# Substitutions in a nanobody designed against a UvrD-like helicase domain

The target was a UvrD-like helicase C-terminal domain-containing protein from Actinomycetes, and the binder was a 124-residue nanobody.

Target sequence: MAEAEPVIRAALPDANVPTSIRSTGVPVVHESVSELDSILDAWLAAHNEGIACVIGDPMFQSRPRVRSLTPELSKGLEFDLVVLIDPETFGTGIEGAVDRYVAMTRATQRLVILTSS

Starting nanobody: EVQLVESGGGLVQPGGSLRLSCAASGRTDDIKYMGWYRQAPGKGRELVAGINTGGDRPGYADSVKGRFTISRDNAKNTLYLQMNSLRPEDTAVYYCAFAKSRARAYEDEDYDYWGQGTLVTVSS

Structure prediction before any mutation:
């Protein structure tokens, strides 16, 4: 039932994070897309377990403990860290909004939204 | 409604350089991601470089990282691939491809527009 609601909150400052993420207490951080590698390296150094997922970068290659998935392929999975790359560019209309929502709800510990300057 | 035309391919010796161009015509305001694919004889298509419409997050396959540079000229509506230190294994037909969805632009069947391809041959 929750997946049937169209999410009009496109992309996506903290104020546009779906209520279910905020109500679960998952922190949301916004940074520049240029910080991707440093954010991942810092997270991996600070955590000796857990899996991160990068969504929205077709050229990002998976690393140990870091997956690279589409929103569709992430469905039904959960990750300790999720990093979204320019979620406003996921697509337009309902389909884009659903992709953003699915991707945002995969995080269990932290959601990072990276935007291009 | 969007047409893509590649140019700049040719014969080059190993270690040489080529610059590929992809001129786009038509309405490109829906485009969210752009990439260069290549297809060597008998192989499937391989995404070798991709970039967002803002131009500030280029990405590369490991096989070309450090040698190829993708860039975009927004005023000319043109995508470029600068290829340096070319190797015989870079021989392929190169295609530019545009996608309306960044979230889905992981597989070639998910790109919406394709050019005709330009042949790059790296041989001594």
């Amino acid at each position: 039932m929750a997946e049937a609601e169209p999410v009009i909150r496109a992309a996506l400052p903290d104020a546009n994070v779906p209520t279910s993420i905020r109500s679960t207490g998952v922190p949301v951080v916004h940074e520049s897309v240029s910080e991707l590698d440093s954010i991942l390296d810092a997270w991996l150094a600070a955590h000796n377990e857990g899996i991160a997922c990068v969504i929205g970068d077709p050229m990002f290659q998976s690393r140990p403990r870091v997956r690279s998935l589409t929103p569709e392929l992430s469905k039904g999975l959960e990750f300790d860290l999720v990093v979204l790359i320019d979620p406003e560019t996921f697509g337009t209309g309902i389909e884009g909004a659903v992709d953003r929502y699915v991707a945002m709800t995969r995080a269990t510990q932290r959601l990072v939204i990276l935007t291009s300057s | 409604e969007v047409q893509l035309v590649e140019s700049g391919g040719g014969l080059v010796q190993p270690g040489g350089s080529l610059r590929l161009s992809c001129a786009a015509s038509g309405r490109t305001d829906d485009i969210k991601y752009m990439g260069w694919y290549r297809q060597a004889p008998g192989k499937g298509r391989e995404l070798v470089a991709g970039i967002n419409t803002g131009g500030d997050r280029p990405g590369y396959a490991d096989s070309v990282k450090g040698r190829f540079t993708i860039s975009r000229d927004n005023a000319k509506n043109t995508l470029y691939l600068q290829m340096n230190s070319l190797r015989p294994e870079d021989t392929a037909v190169y295609y530019c491809a545009f996608a309306k969805s960044r979230a889905r632009a992981y597989e070639d069947e998910d790109y919406d527009y394709w050019g005709q391809g330009t042949l790059v041959t790296v041989s001594s």

The site on the target consisted largely of loops, including Gly56 to Met59 and Thr89 to Thr92. It presented nonpolar side chains such as Val33, Pro58 and Phe90 alongside the acidic Asp57, Asp86, Glu95 and Asp99.

All structures and binding effects described here were computed, not measured. Each round modified the template, meaning the best design up to that point. Numbering is sequential along each chain and follows no antibody scheme.

## 1. Y33M

Binder Tyr33, in CDR1, rested against target Pro58. Judged against the template, Y33M diminished predicted binding. Methionine still reached Pro58, suggesting that a flat ring suited the proline surface better than a flexible chain.

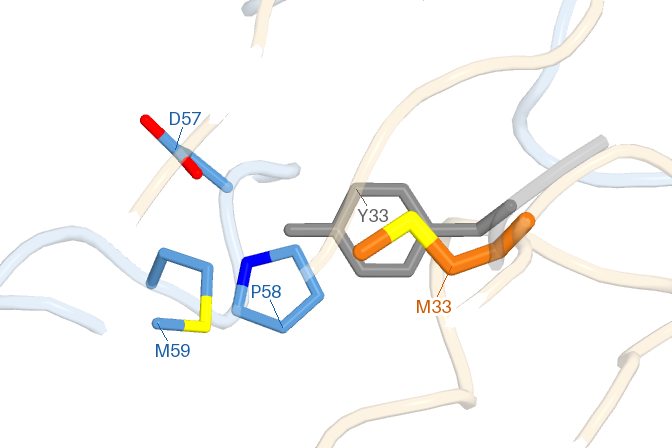
Y33M, with the old side chain in gray, the new one in orange, and target Asp57, Pro58 and Met59 in blue. Throughout, dashed lines are the polar contacts of just the one model drawn; only those that persist from model to model count as bonds in the text.

## 2. A105F

Binder Ala105, in CDR3, only grazed target Pro58. With A105F applied, predicted binding was greatly reduced. No reliable pose emerged, possibly because the position had too little room for a phenyl ring.

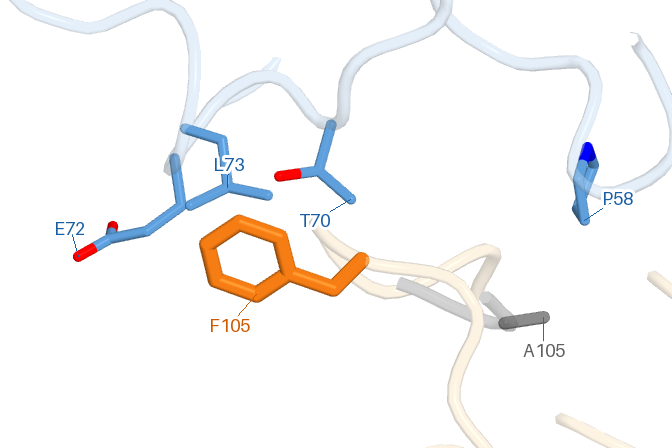
A105F overlaid on the earlier pose, with target Pro58, Thr70, Glu72 and Leu73.

## 3. R102E+R104P

In CDR3, binder Arg102 formed a salt bridge with target Asp86, hydrogen-bonded to the Gly56 and Thr89 backbones, and lay against Gly56, Ile85 and Thr89. Binder Arg104 formed salt bridges with target Glu95 and Asp99.

Grafting R102E+R104P onto the template sharply loosened its modelled grip, leaving no dependable pose. Both positive charges facing the acidic residues were gone, and proline may also have distorted the loop, but the two substitutions could not be assessed separately.

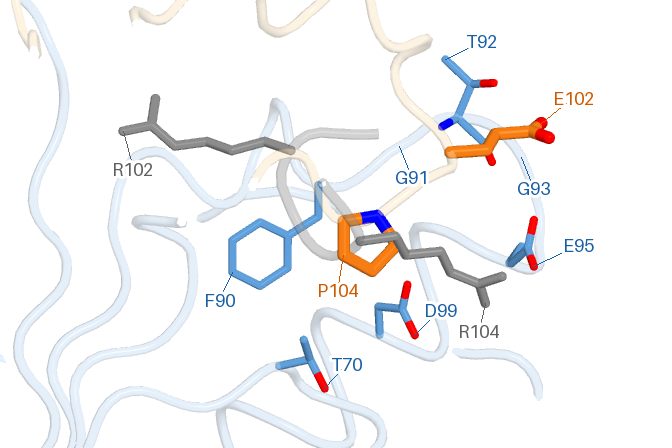
R102E+R104P overlaid on the earlier pose, with target Phe90, Glu95 and Asp99.

## 4. G50D+S101D

Binder Gly50, in CDR2, lightly brushed target Met59, while binder Ser101, in CDR3, hydrogen-bonded to the target Phe90 backbone. The G50D+S101D mutant looked like a large step backward in the predictions and could not be placed with confidence. Crowding or added negative charge near an acidic site may have been responsible, through either substitution or both.

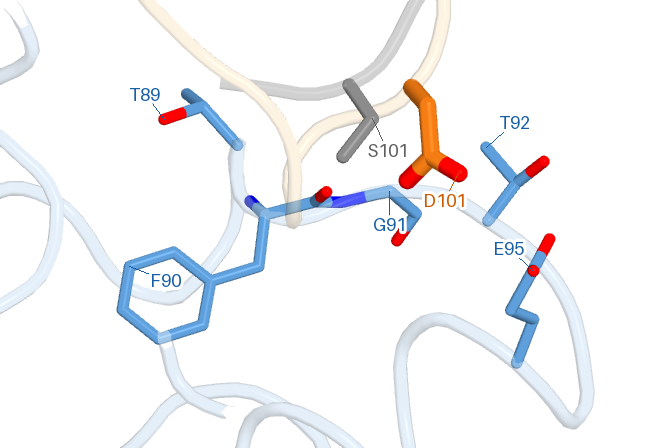
S101D overlaid on the earlier pose, with target Thr89, Phe90, Gly91 and Glu95.

## 5. R102D

This round changed only binder Arg102, the salt-bridge partner of target Asp86. Relative to the template, R102D conferred much weaker predicted binding, with no credible pose. Aspartate probably repelled Asp86 and was too short to replace the other side-chain contacts of arginine.

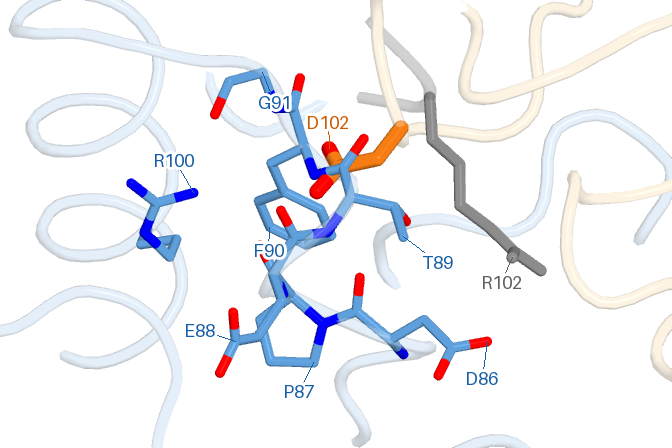
R102D overlaid on the earlier pose, with target Asp86, Thr89 and Phe90.

## 6. Y33E

Binder Tyr33, which lay on target Pro58, was replaced by glutamate. With Y33E applied, binding was expected to fall steeply, and no reliable complex was obtained. The loss exceeded that with methionine, plausibly because glutamate both removed the ring and brought a charge to a nonpolar patch near target Asp57.

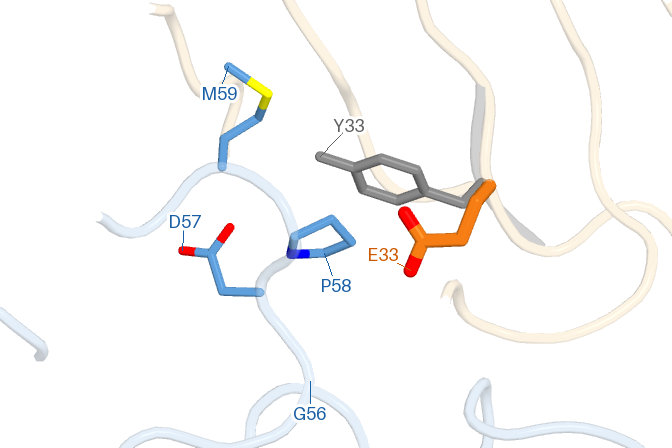
Y33E overlaid on the earlier pose, with target Gly56, Asp57, Pro58 and Met59.

## 7. G59Y

Binder Gly59, in CDR2, made marginal contact with target Met59. Introducing G59Y greatly weakened the template's predicted grip and left the pose uncertain. The position may have lacked space for tyrosine or depended on the backbone freedom of glycine.

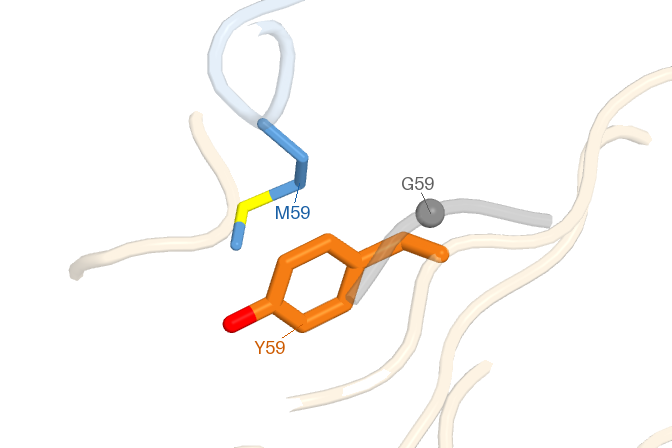
G59Y beside target Met59.

## 8. Y33W+D108E

Binder Tyr33 contacted target Pro58, whereas binder Asp108, in CDR3, had no consistent partner. The Y33W+D108E mutant looked like an improvement in predicted binding and became the template.

Trp33 covered both Pro58 and Met59 of the target, and Glu108 remained unengaged. Binder Arg102 gained contact with target Pro58 and lost it with Ile85. The larger ring was a plausible source of the gain, although neither substitution was tested alone.

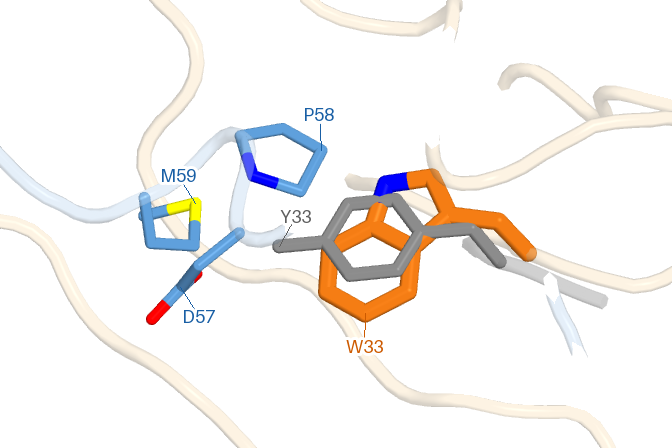
Y33W with target Asp57, Pro58 and Met59.

## 9. R57Y

Binder Arg57, in CDR2, now touched only target Val33, although in the starting design it had also reached Leu36 and formed a salt bridge with Asp57. Judged against the template, R57Y conferred greatly improved predicted binding and was carried forward.

Tyr57 nestled against target Val33, Asp57 and Ile85 and hydrogen-bonded to Asp57. A ring with a polar tip appeared well matched to this mixed surface. Binder Arg102 also added packing against target Asp86, a hydrogen bond to Thr89 and a main-chain hydrogen bond with Phe90. These gains apparently outweighed the contacts lost between binder Trp33 and target Met59, and between binder Asp56 and target Ser116.

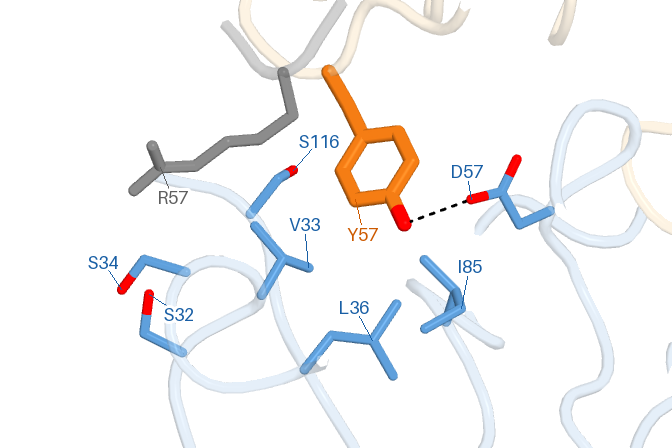
R57Y with target Val33, Leu36, Asp57, Ile85 and Ser116.

## 10. M34S

Binder Met34, in CDR1, made no persistent contact with the target. With M34S applied, predicted binding was roughly maintained, and the template was left as it was. Serine found no partner either, consistent with a side chain outside the interface.

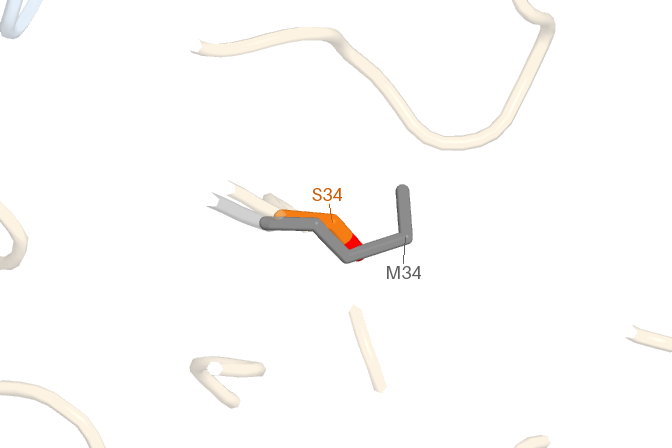
M34S, with no target residue near enough to be drawn.

## 11. A103G

Binder Ala103, in CDR3, sat against target Pro71 and Phe90 and shared a main-chain hydrogen bond with Phe90. Grafting A103G onto the template loosened its computed grip.

Glycine preserved the hydrogen bond but gave up the packing, and the bond from binder Arg102 to target Thr89 shifted to one between backbones. The alanine methyl group probably filled a small nonpolar recess and may also have steadied the loop.

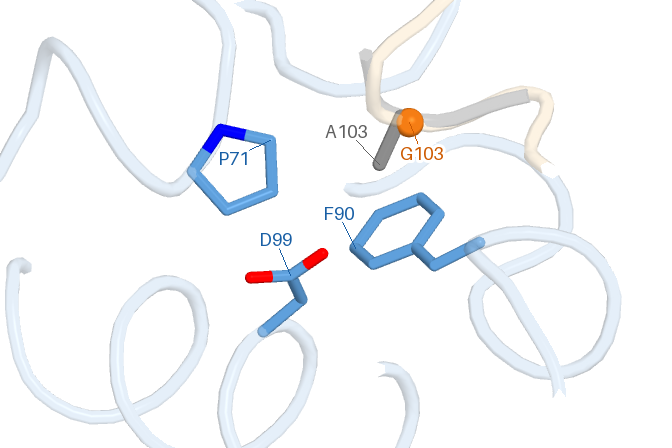
A103G with target Pro71, Phe90 and Asp99.

## 12. Y57F

Binder Tyr57 lay against target Val33, Asp57 and Ile85 and hydrogen-bonded to Asp57. The Y57F mutant looked like a step backward in predicted binding.

Phenylalanine retained the packing without the hydrogen bond, suggesting that the hydroxyl contributed to the advantage of tyrosine. Among other shifts, binder Arg102 and Ala103 lost their main-chain bonds to target Phe90, so the effect may not have been purely local.

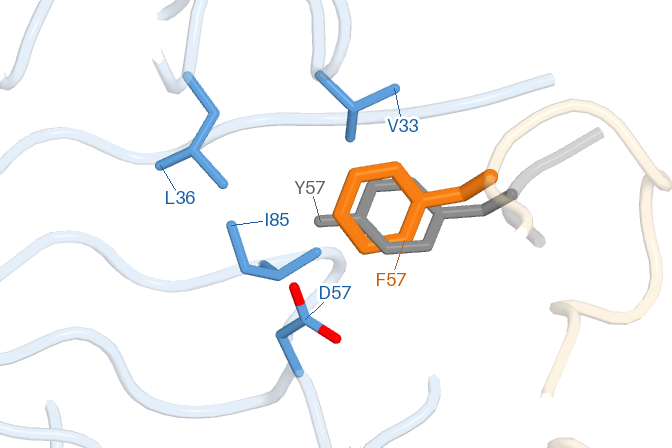
Y57F with target Val33, Leu36, Asp57 and Ile85.

## 13. D110Y

Binder Asp110, in CDR3, had no stable interaction with the target. Compared with the template, D110Y conferred improved predicted binding and was adopted. Tyr110 made no lasting contact either, so the contacts did not explain the gain.

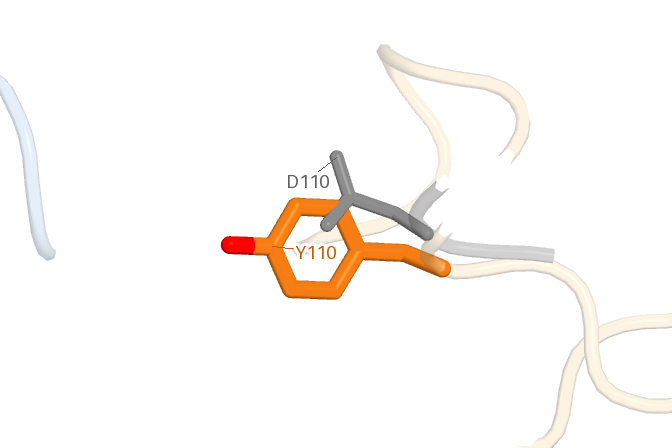
D110Y, with no target residue within drawing range.

## 14. S101K+R102L

Binder Ser101 hydrogen-bonded to the target Phe90 backbone, and binder Arg102 engaged target Gly56, Asp86, Thr89 and Phe90. With S101K+R102L applied, predicted binding was severely reduced, and no trustworthy pose remained.

Leucine could not form the salt bridge, and a positive charge on the neighboring residue evidently did not compensate. This agreed with the other variants lacking Arg102, although Lys101 may have imposed its own cost.

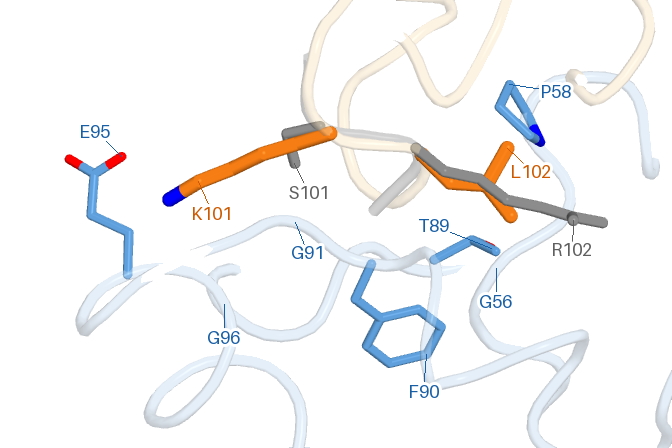
S101K+R102L overlaid on the earlier pose, with target Gly56, Thr89, Phe90 and Glu95.

## 15. M34S

Binder Met34, still without a regular target partner, was changed to serine in the template that now carried Tyr110. M34S left the modelled grip essentially unchanged and was not retained. As in round 10, serine did not engage the target.

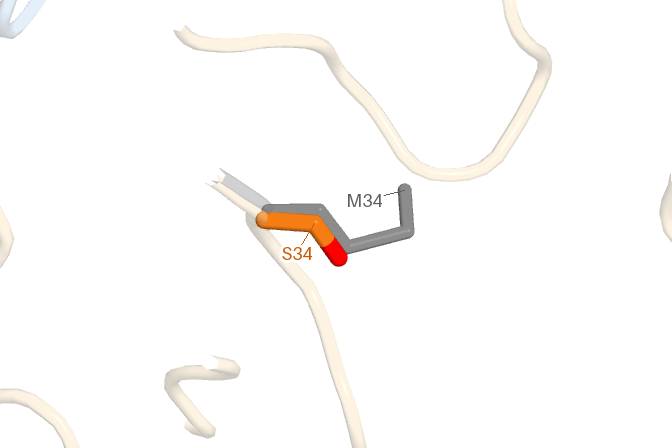
M34S, with no target residue close enough to appear.

## 16. T53G

Binder Thr53, in CDR2, formed no sustained contact with the target. The T53G mutant looked about equal to the template in predicted binding and was not adopted. Glycine likewise made no steady contact, suggesting that this side chain contributed little.

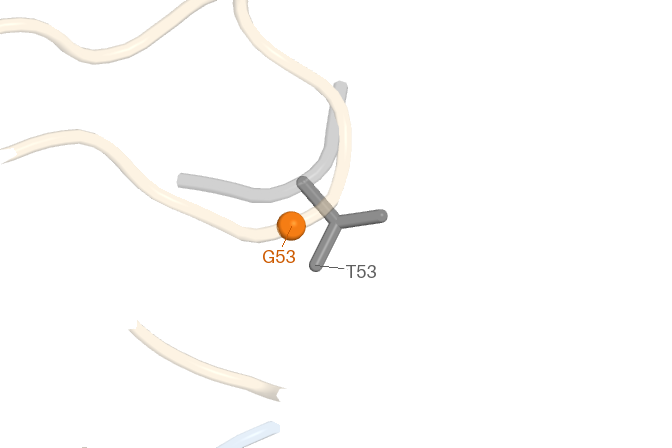
T53G, with no target residue near enough to be shown.

## 17. Y106R

Binder Tyr106, in CDR3, hydrogen-bonded to the backbones of target Gly56, Asp57 and Leu69 and fitted against Asp57, Pro58, Leu69 and Thr70. Judged against the template, Y106R conferred diminished predicted binding.

Arginine still touched target Pro58 and Thr70, but bonded instead to Ser68 and the backbones of Pro58 and Phe60. Binder Ala105 also settled against target Pro58. The new interactions apparently did not make up for the fit of the tyrosine ring and hydroxyl.

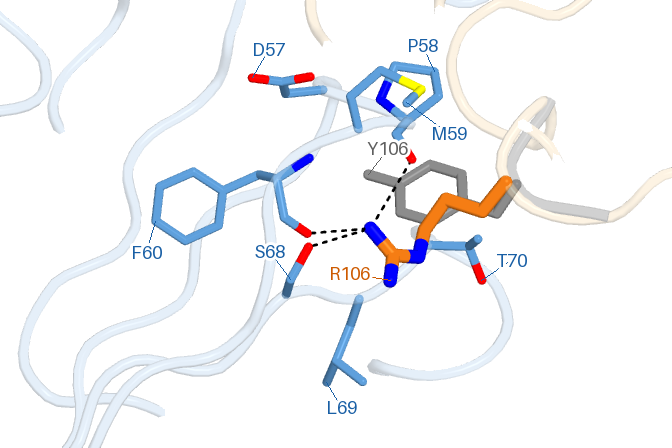
Y106R with target Asp57, Pro58, Phe60, Ser68, Leu69 and Thr70.

## Final design

The best design carried Y33W+R57Y+D108E+D110Y, accumulated in rounds 8, 9 and 13. Its predicted binding was far better than that of the starting nanobody, and its interface was modelled with confidence.

Final sequence: EVQLVESGGGLVQPGGSLRLSCAASGRTDDIKWMGWYRQAPGKGRELVAGINTGGDYPGYADSVKGRFTISRDNAKNTLYLQMNSLRPEDTAVYYCAFAKSRARAYEEEYYDYWGQGTLVTVSS

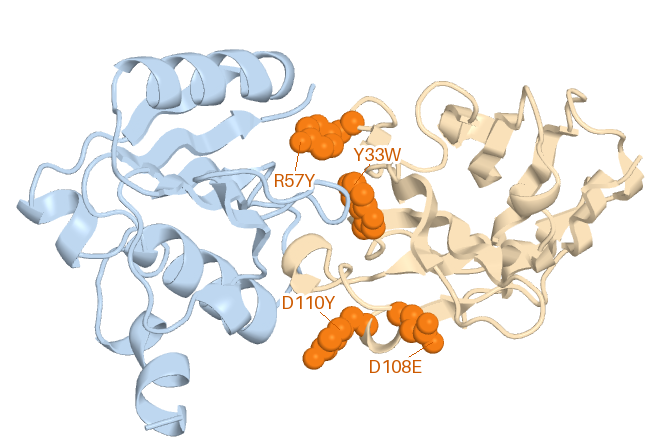
The whole final complex, with the target in pale blue, the binder in pale orange and the side chains that differ from the start as orange spheres.

## What the predictions favored

Binder CDR3 carried much of the interface. The predictions favored arginine at 102 against target Asp86, alanine over glycine at 103 against target Pro71 and Phe90, and tyrosine at 106 against exposed target backbone. Binder Ser101 bonded to the target Phe90 backbone, and binder Arg104 paired with target Glu95 and Asp99, but neither was varied alone.

Elsewhere on the binder, position 57 was best served by tyrosine, which combined ring packing with a hydrogen bond to target Asp57. Position 33 favored an aromatic ring over target Pro58. Tyrosine at binder position 110 helped for reasons the contacts did not reveal, while the substitutions tried at 34 and 53 made little difference.

The predictions argued against removing binder Arg102, adding acidic side chains facing this already acidic site, and placing bulky rings at the small binder residues Gly59 and Ala105.